# Nanobody mutations against a Thermoprotei Mrr domain protein

The target is the restriction endonuclease type IV Mrr domain-containing protein of a Thermoprotei archaeon.

Target sequence: MRDPANVSCGSELEEARDAVRRLLEGEGFKVELGGAVKGESGHEYKFDVVAWKKGRRICLDFAGPEKGTLLLAMAKALDVRDSDFLLLVRHAPSKLVEMLKGCKSFKAIPYEKLSDLLENLKSYLRSG

Starting nanobody (numbered sequentially): QVQLVESGGGLVQAGGSLRLSCGASGTDISIVLAGWYRQASGKQRELVASILILGETAYADSVKGRFTISRDNAKNTVYLQMNSLKPEDTAVYYCKALVFYRARFGFYWGQGTQVTVSS

Computed backbone of the complex, before any changes:
């Protein structure tokens, strides 16, 4: 059991990745953590989670609210074709969420707690 | 509105080095993804090296260990350091970038710069 005072955002992220993996596997997806996907540019991108089911590919990244991190996620979404791209945004400021709603290349799923993330992701998977 | 300008090409002896630059015009520009591509006569354009806004790089196998892509965000410039050049590296080199500017994303190409490596 980890000391809560020493737990970093990285450890919390690992728990979130595992939980997302289990949810996707429960929905029938094959899941690859840290999977690589080649973009139209030729650049090979790593995603936190790559999942596929009967030709459908979903690429998921966790992102904090930092501009550089979010700009990178946008580049992935614009350069990687033929996949659903989900951006899982922790602690997203409302101004940033409004900016991301204008993007048609991917779905942003804001969250504060892991339980919120999992409910929102499950809703996305069932609607689409 | 955004322009990419390459420089640094030329004629160089095998074993030599060149440094290519790709500068992006404009204020408050973020180069989110940049790549160097090359096209040798009679061949398809191929990706040589690429770099992401947070610094992750990728290289074609044929240039690994000899070429280094880098960036200077303050100058809105991406560089390709080419060492241990071979005649097979002879090509027109193009910069391509995904740029975030004025709340919009766009892909841009430079005009190309010739690199000729003599044996």
């Amino acid at each position: 059991m980890r000391d809560p005072a020493n737990v970093s955002c990285g450890s919390e992220l690992e728990e979130a990745r595992d939980a997302v993996r289990r949810l996707l596997e429960g929905e029938g997806f094959k899941v690859e953590l840290g999977g690589a996907v080649k973009g139209e540019s030729g650049h090979e991108y790593k995603f936190d989670v790559v999942a596929w089911k009967k030709g459908r590919r979903i690429c998921l990244d966790f992102a904090g609210p930092e501009k550089g991190t979010l700009l990178l996620a946008m580049a992935k979404a614009l350069d990687v074709r033929d996949s659903d791209f989900l951006l899982l945004v922790r602690h997203a400021p409302s101004k940033l969420v409004e900016m991301l709603k204008g993007c048609k290349s991917f779905k942003a799923i804001p969250y504060e707690k892991l339980s919120d993330l999992l409910e929102n992701l499950k809703s996305y998977l069932r609607s689409g | 509105q955004v322009q990419l300008v390459e420089s640094g090409g030329g004629l160089v002896q095998a074993g030599g080095s060149l440094r290519l630059s790709c500068g992006a015009s404009g204020t408050d520009i973020s180069i989110v993804l940049a790549g160097w591509y090359r096209q040798a006569s009679g061949k398809q354009r191929e990706l040589v090296a690429s770099i992401l806004i947070l610094g992750e790089t990728a290289y074609a196998d044929s240039v690994k260990g000899r070429f280094t892509i880098s960036r200077d965000n303050a100058k809105n410039t991406v560089y390709l350091q080419m060492n241990s050049l071979k005649p097979e590296d002879t090509a027109v080199y193009y910069c391509k970038a995904l740029v975030f500017y004025r709340a919009r994303f766009g892909f841009y190409w430079g005009q190309g710069t010739q690199v000729t490596v003599s044996s």

All structures and binding changes described here were computed, and none was measured.

## L98V

Predicted binding was roughly preserved under L98V, in CDR3. Leucine had packed against target helix residues A75 and L78, whereas the shorter valine only grazed L78. Elsewhere, binder Y37 lost its hydrogen bond to the target's S41 backbone while binder L33 and L47 reached S41, perhaps in compensation. The starting design remained the parent.

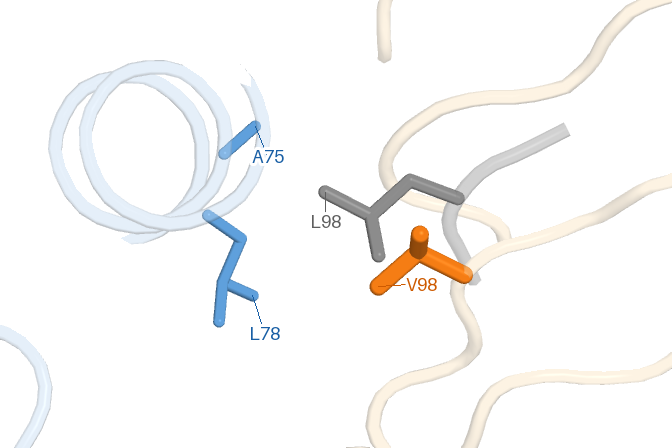
L98V beside target A75 and L78, with the old side chain gray, the new one orange and target residues blue. Each close-up shows one of several predicted models, with close polar atoms joined by dashes; only those that persist from model to model count as bonds in the text.

## L52A

With L52A, in CDR2, the modelled interaction was favoured. Leucine had rested on target H43, Y45 and L72, and alanine only brushed H43 and L72. Reduced contact does not itself explain a gain, though leucine may have crowded this spot between the target's strand and helix. This mutant became the parent.

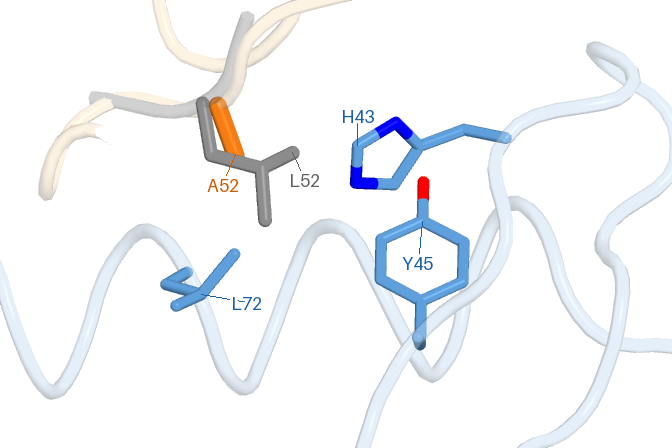
L52A with target H43, Y45 and L72.

## S50R

Giving the binder S50R, in CDR2, brought a large predicted loss of binding. Serine had packed against target H43 and hydrogen-bonded to it. The mutant could not be placed reliably on the target, possibly because a long, charged arginine did not fit where a small hydroxyl had. The parent was kept.

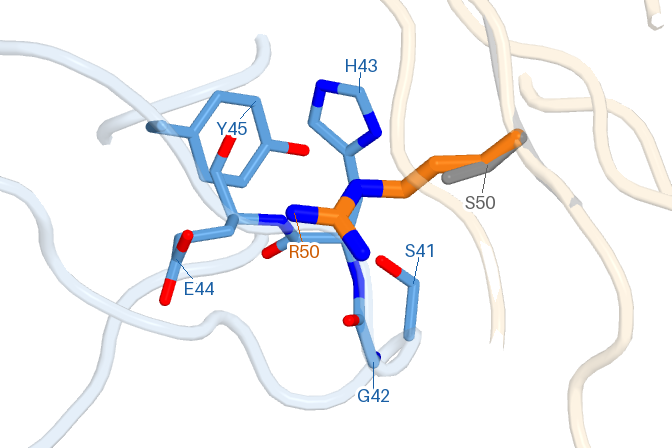
S50R laid onto the parent's pose, with target S41 through Y45.

## S30T

The CDR1 mutant S30T was predicted to bind much like the parent. Serine had lightly touched target K67 and L71, and threonine skimmed only L71. An extra methyl group seemed to matter little at this edge of the interface, and it was not retained.

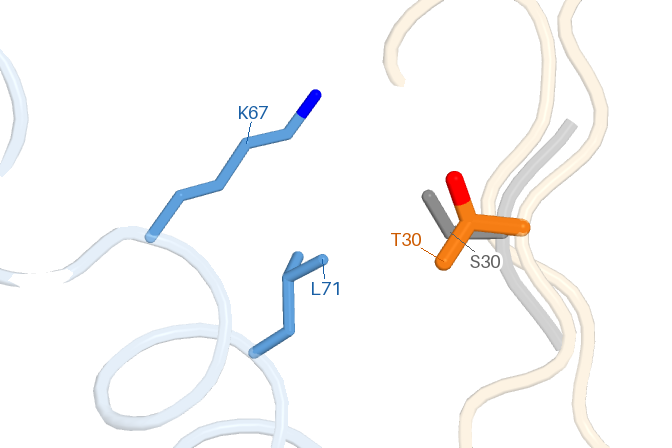
S30T near target K67 and L71.

## F100I

F100I, in CDR3, severely hurt predicted binding. Phenylalanine had lain against L71 on the target helix, and with isoleucine no dependable complex emerged. Both are hydrophobic, so the ring's reach or flat shape was probably what mattered. F100 stayed.

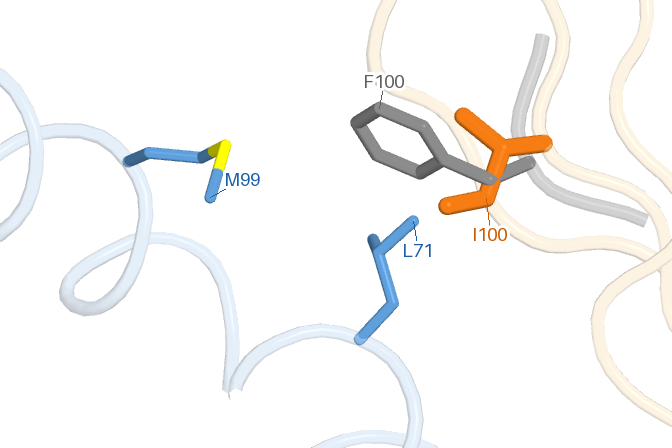
F100I overlaid on the parent's pose, with target L71 and M99.

## L33D

After L33D, in CDR1, the expected affinity was far lower. Leucine had packed on target H43, while the mutant's binding position was left uncertain. Burying a carboxylate is costly, and the nearby target D79 may also have repelled it. The mutation was dropped.

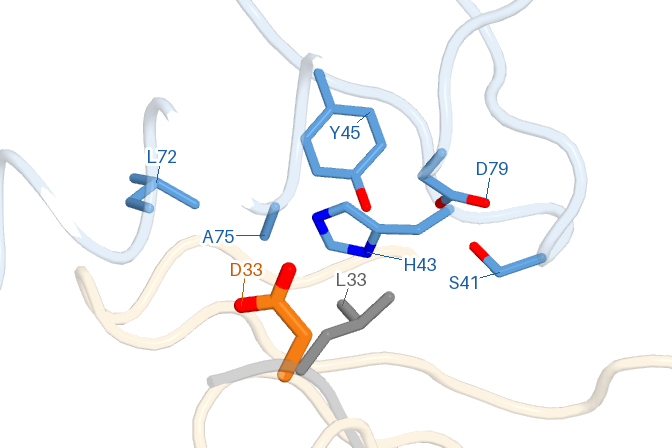
L33D placed on the parent's pose, with target S41, H43, Y45, L72, A75 and D79.

## L98F

Modelled binding was impaired under L98F. The parent's CDR3 leucine packed on target A75, and phenylalanine reached both A75 and L78. The added contact does not account for the decline, although a rigid ring may have sat awkwardly against the helix. Leucine was kept.

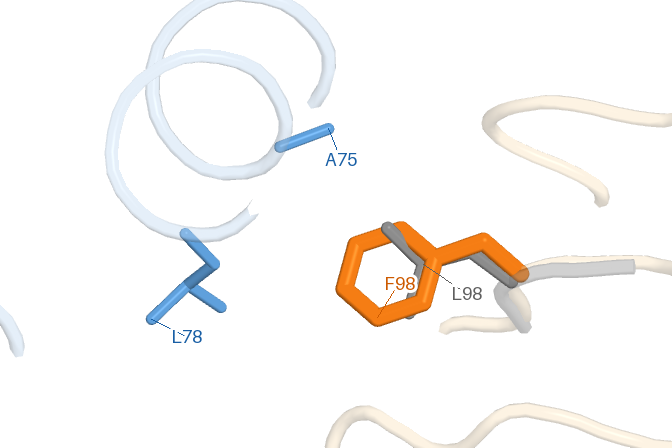
L98F against target A75 and L78.

## V32A, S50N and L54F

With V32A in CDR1 plus S50N and L54F in CDR2, the predicted interaction was strongly disfavoured. In the parent, V32 had packed on target L71, S50 had hydrogen-bonded to target H43, and L54 had covered target G68 and L72. The mutant yielded no trustworthy arrangement. Shrinking one side chain and enlarging two could have spoiled the fit in several ways, so none could be blamed individually. All three were discarded.

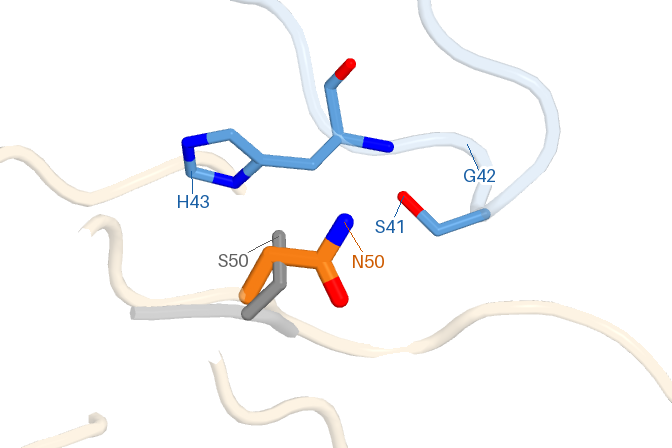
S50N from the triple mutant, laid onto the parent's pose with target S41, G42 and H43.

## A58N

Introducing A58N in CDR2 improved computed binding. Alanine had made only glancing contact with target H43 and E44. Asparagine packed against E44 and hydrogen-bonded to its backbone, suggesting that the amide had found an available polar partner along the target strand. This mutant became the parent.

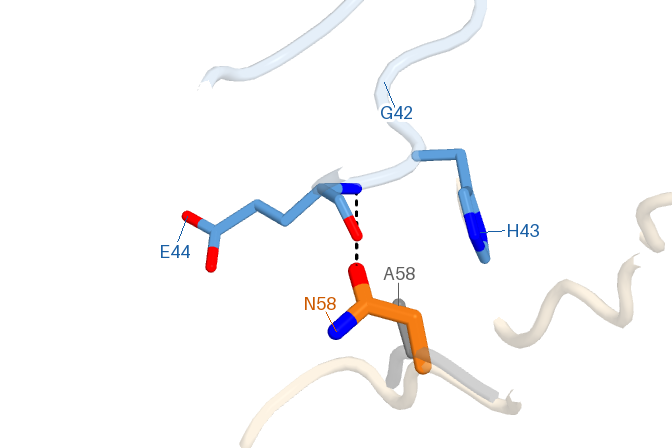
A58N alongside target G42, H43 and E44.

## I29L, S30T and F105M

The mutant combining I29L and S30T in CDR1 with F105M in CDR3 was a stronger predicted binder than the parent. Neither residue at position 29 made lasting target contact, but T30 now packed on target L71, which serine had only grazed. M105 kept phenylalanine's contacts with target L71, M74 and L78 and added A75, perhaps because its flexible chain followed the helix more closely.

Elsewhere, binder N58 gained a hydrogen bond to target H43, binder F100 reached target M74, and binder F107 met target S41. S30T alone had been neutral on an earlier parent, and the gain could not be assigned to any one mutation. All three were carried forward.

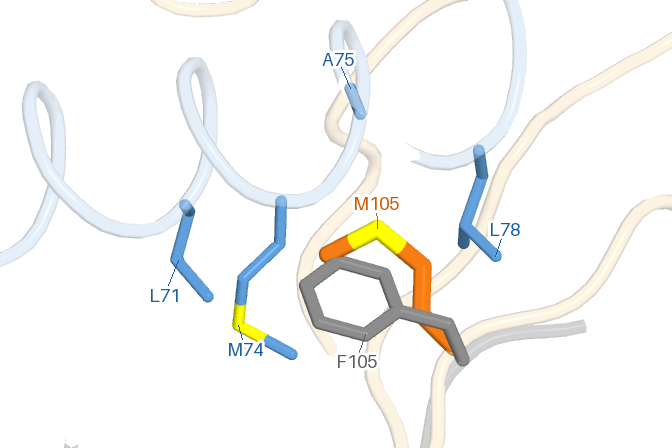
F105M from the triple mutant, with target L71, M74, A75 and L78.

## L33H

L33H, in CDR1, badly hurt modelled binding. Histidine packed on target H43 as leucine had, but binder T30 lost its packing on target L71 and binder F107 left target S41. Together with L33D, this suggested that the site suited a nonpolar side chain better than a polar one. The parent was unchanged.

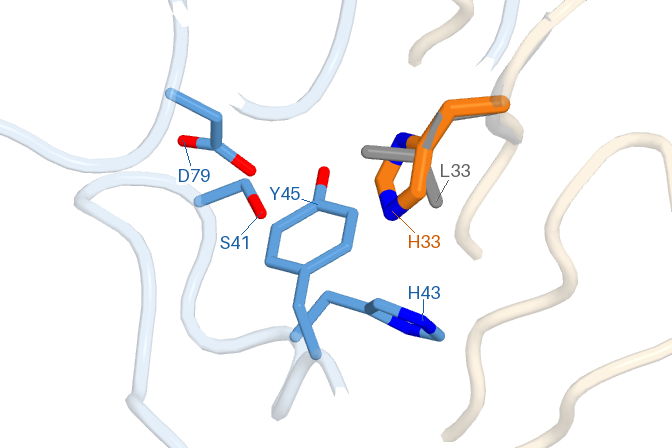
L33H with target S41, H43, Y45 and D79.

## L98A

After L98A, predicted affinity was much lower. Alanine scarcely reached target A75, where the CDR3 leucine had packed, and binder I53 lost its contact with target L71. With valine tolerated earlier and phenylalanine unfavourable, the position appeared to need a medium-sized aliphatic group to fill the space. L98 stayed.

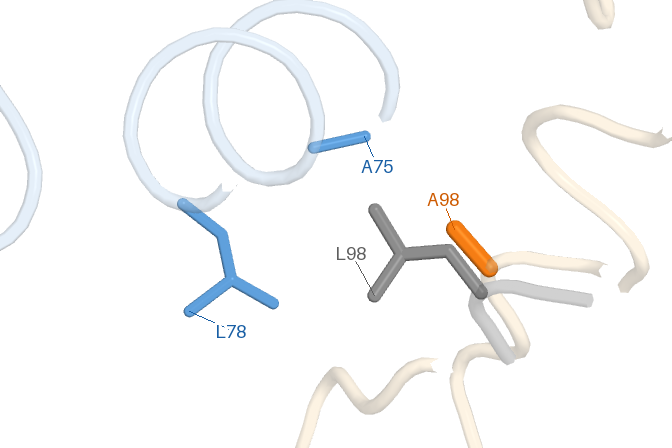
L98A facing target A75 and L78.

## N58A

Predicted binding was impaired under the CDR2 reversion N58A. Asparagine's hydrogen bonds to target H43 and the E44 backbone disappeared, along with its packing on E44, leaving only a faint touch on H43. This mirrored A58N and supported a role for the amide, which was retained.

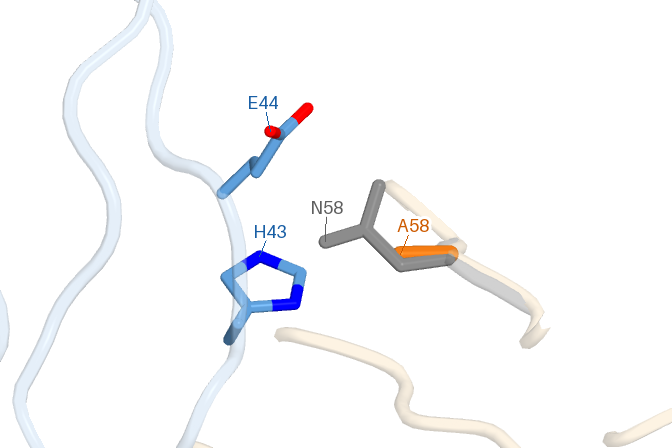
N58A beside target H43 and E44.

## V32F

With V32F, in CDR1, the computed interaction was disfavoured. Valine had packed only on target L71, whereas phenylalanine spread over L71, L72 and A75. However, binder T30 lost its packing on L71, and binder I53 lost both L71 and L72. The ring seemed to gain its contacts by displacing its neighbours, and valine was kept.

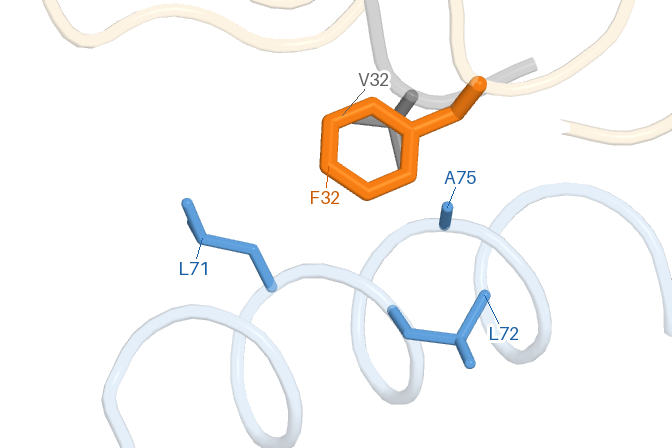
V32F against target L71, L72 and A75.

## I53K, E56H and N58Y

Taking on I53K, E56H and N58Y together in CDR2 caused a large loss of predicted binding. Isoleucine had packed on target L71 and L72, but lysine found no steady partner. H56 hydrogen-bonded to target H43, which glutamate had only brushed. Y58 lay on target G42 and lacked both of asparagine's hydrogen bonds.

Binder T30 and V32 also lost their packing on target L71, and the hydrogen bond to the target's S41 backbone passed from binder Y37 to S50. The binder had apparently shifted away from the hydrophobic helix face, though no single mutation could be held responsible. The parent was kept.

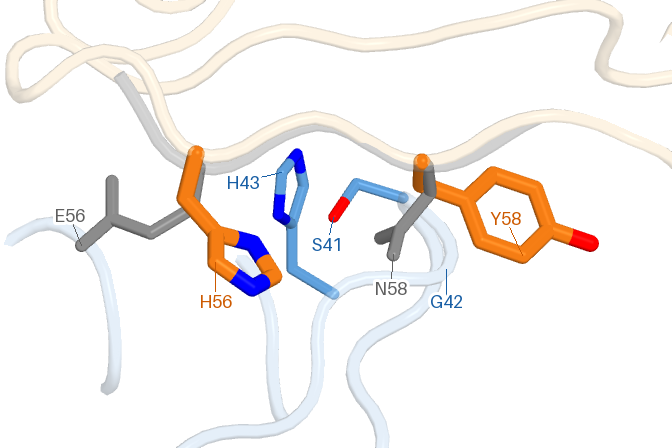
N58Y and E56H with target S41, G42 and H43, the parent laid onto the mutant's pose.

## Final design

The best design carried I29L, S30T, L52A, A58N and F105M. It was predicted to bind far better than the starting nanobody, with a confidently modelled interface.

Final sequence: QVQLVESGGGLVQAGGSLRLSCGASGTDLTIVLAGWYRQASGKQRELVASIAILGETNYADSVKGRFTISRDNAKNTVYLQMNSLKPEDTAVYYCKALVFYRARMGFYWGQGTQVTVSS

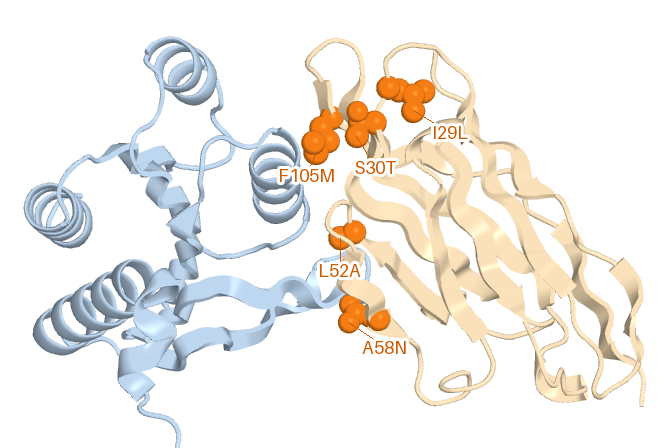
The final complex, with the target pale blue, the binder pale orange and side chains that differ from the start as orange spheres.

## What the target wants

On the target helix, the predictions favoured closely fitted hydrophobic cover of L71, L72, M74, A75 and L78, supplied by binder T30, V32, I53, L54, L98, F100 and M105. Position 100 preferred its aromatic ring to isoleucine, position 98 a medium aliphatic side chain, and position 32 valine to phenylalanine. Methionine suited position 105, though it was never tested alone.

Along target S41 to E44, the predictions favoured hydrogen bonds from binder Y37 to the S41 backbone, from a small S50 to H43, and from N58 to H43 and the E44 backbone. They also favoured a nonpolar leucine at binder position 33, against H43, and alanine over leucine at 52.

The predictions argued against polar or charged residues at 33, arginine at 50, alanine at 58 or 98, and phenylalanine at 32 or 98, where reaching more of the target came with weaker modelled binding.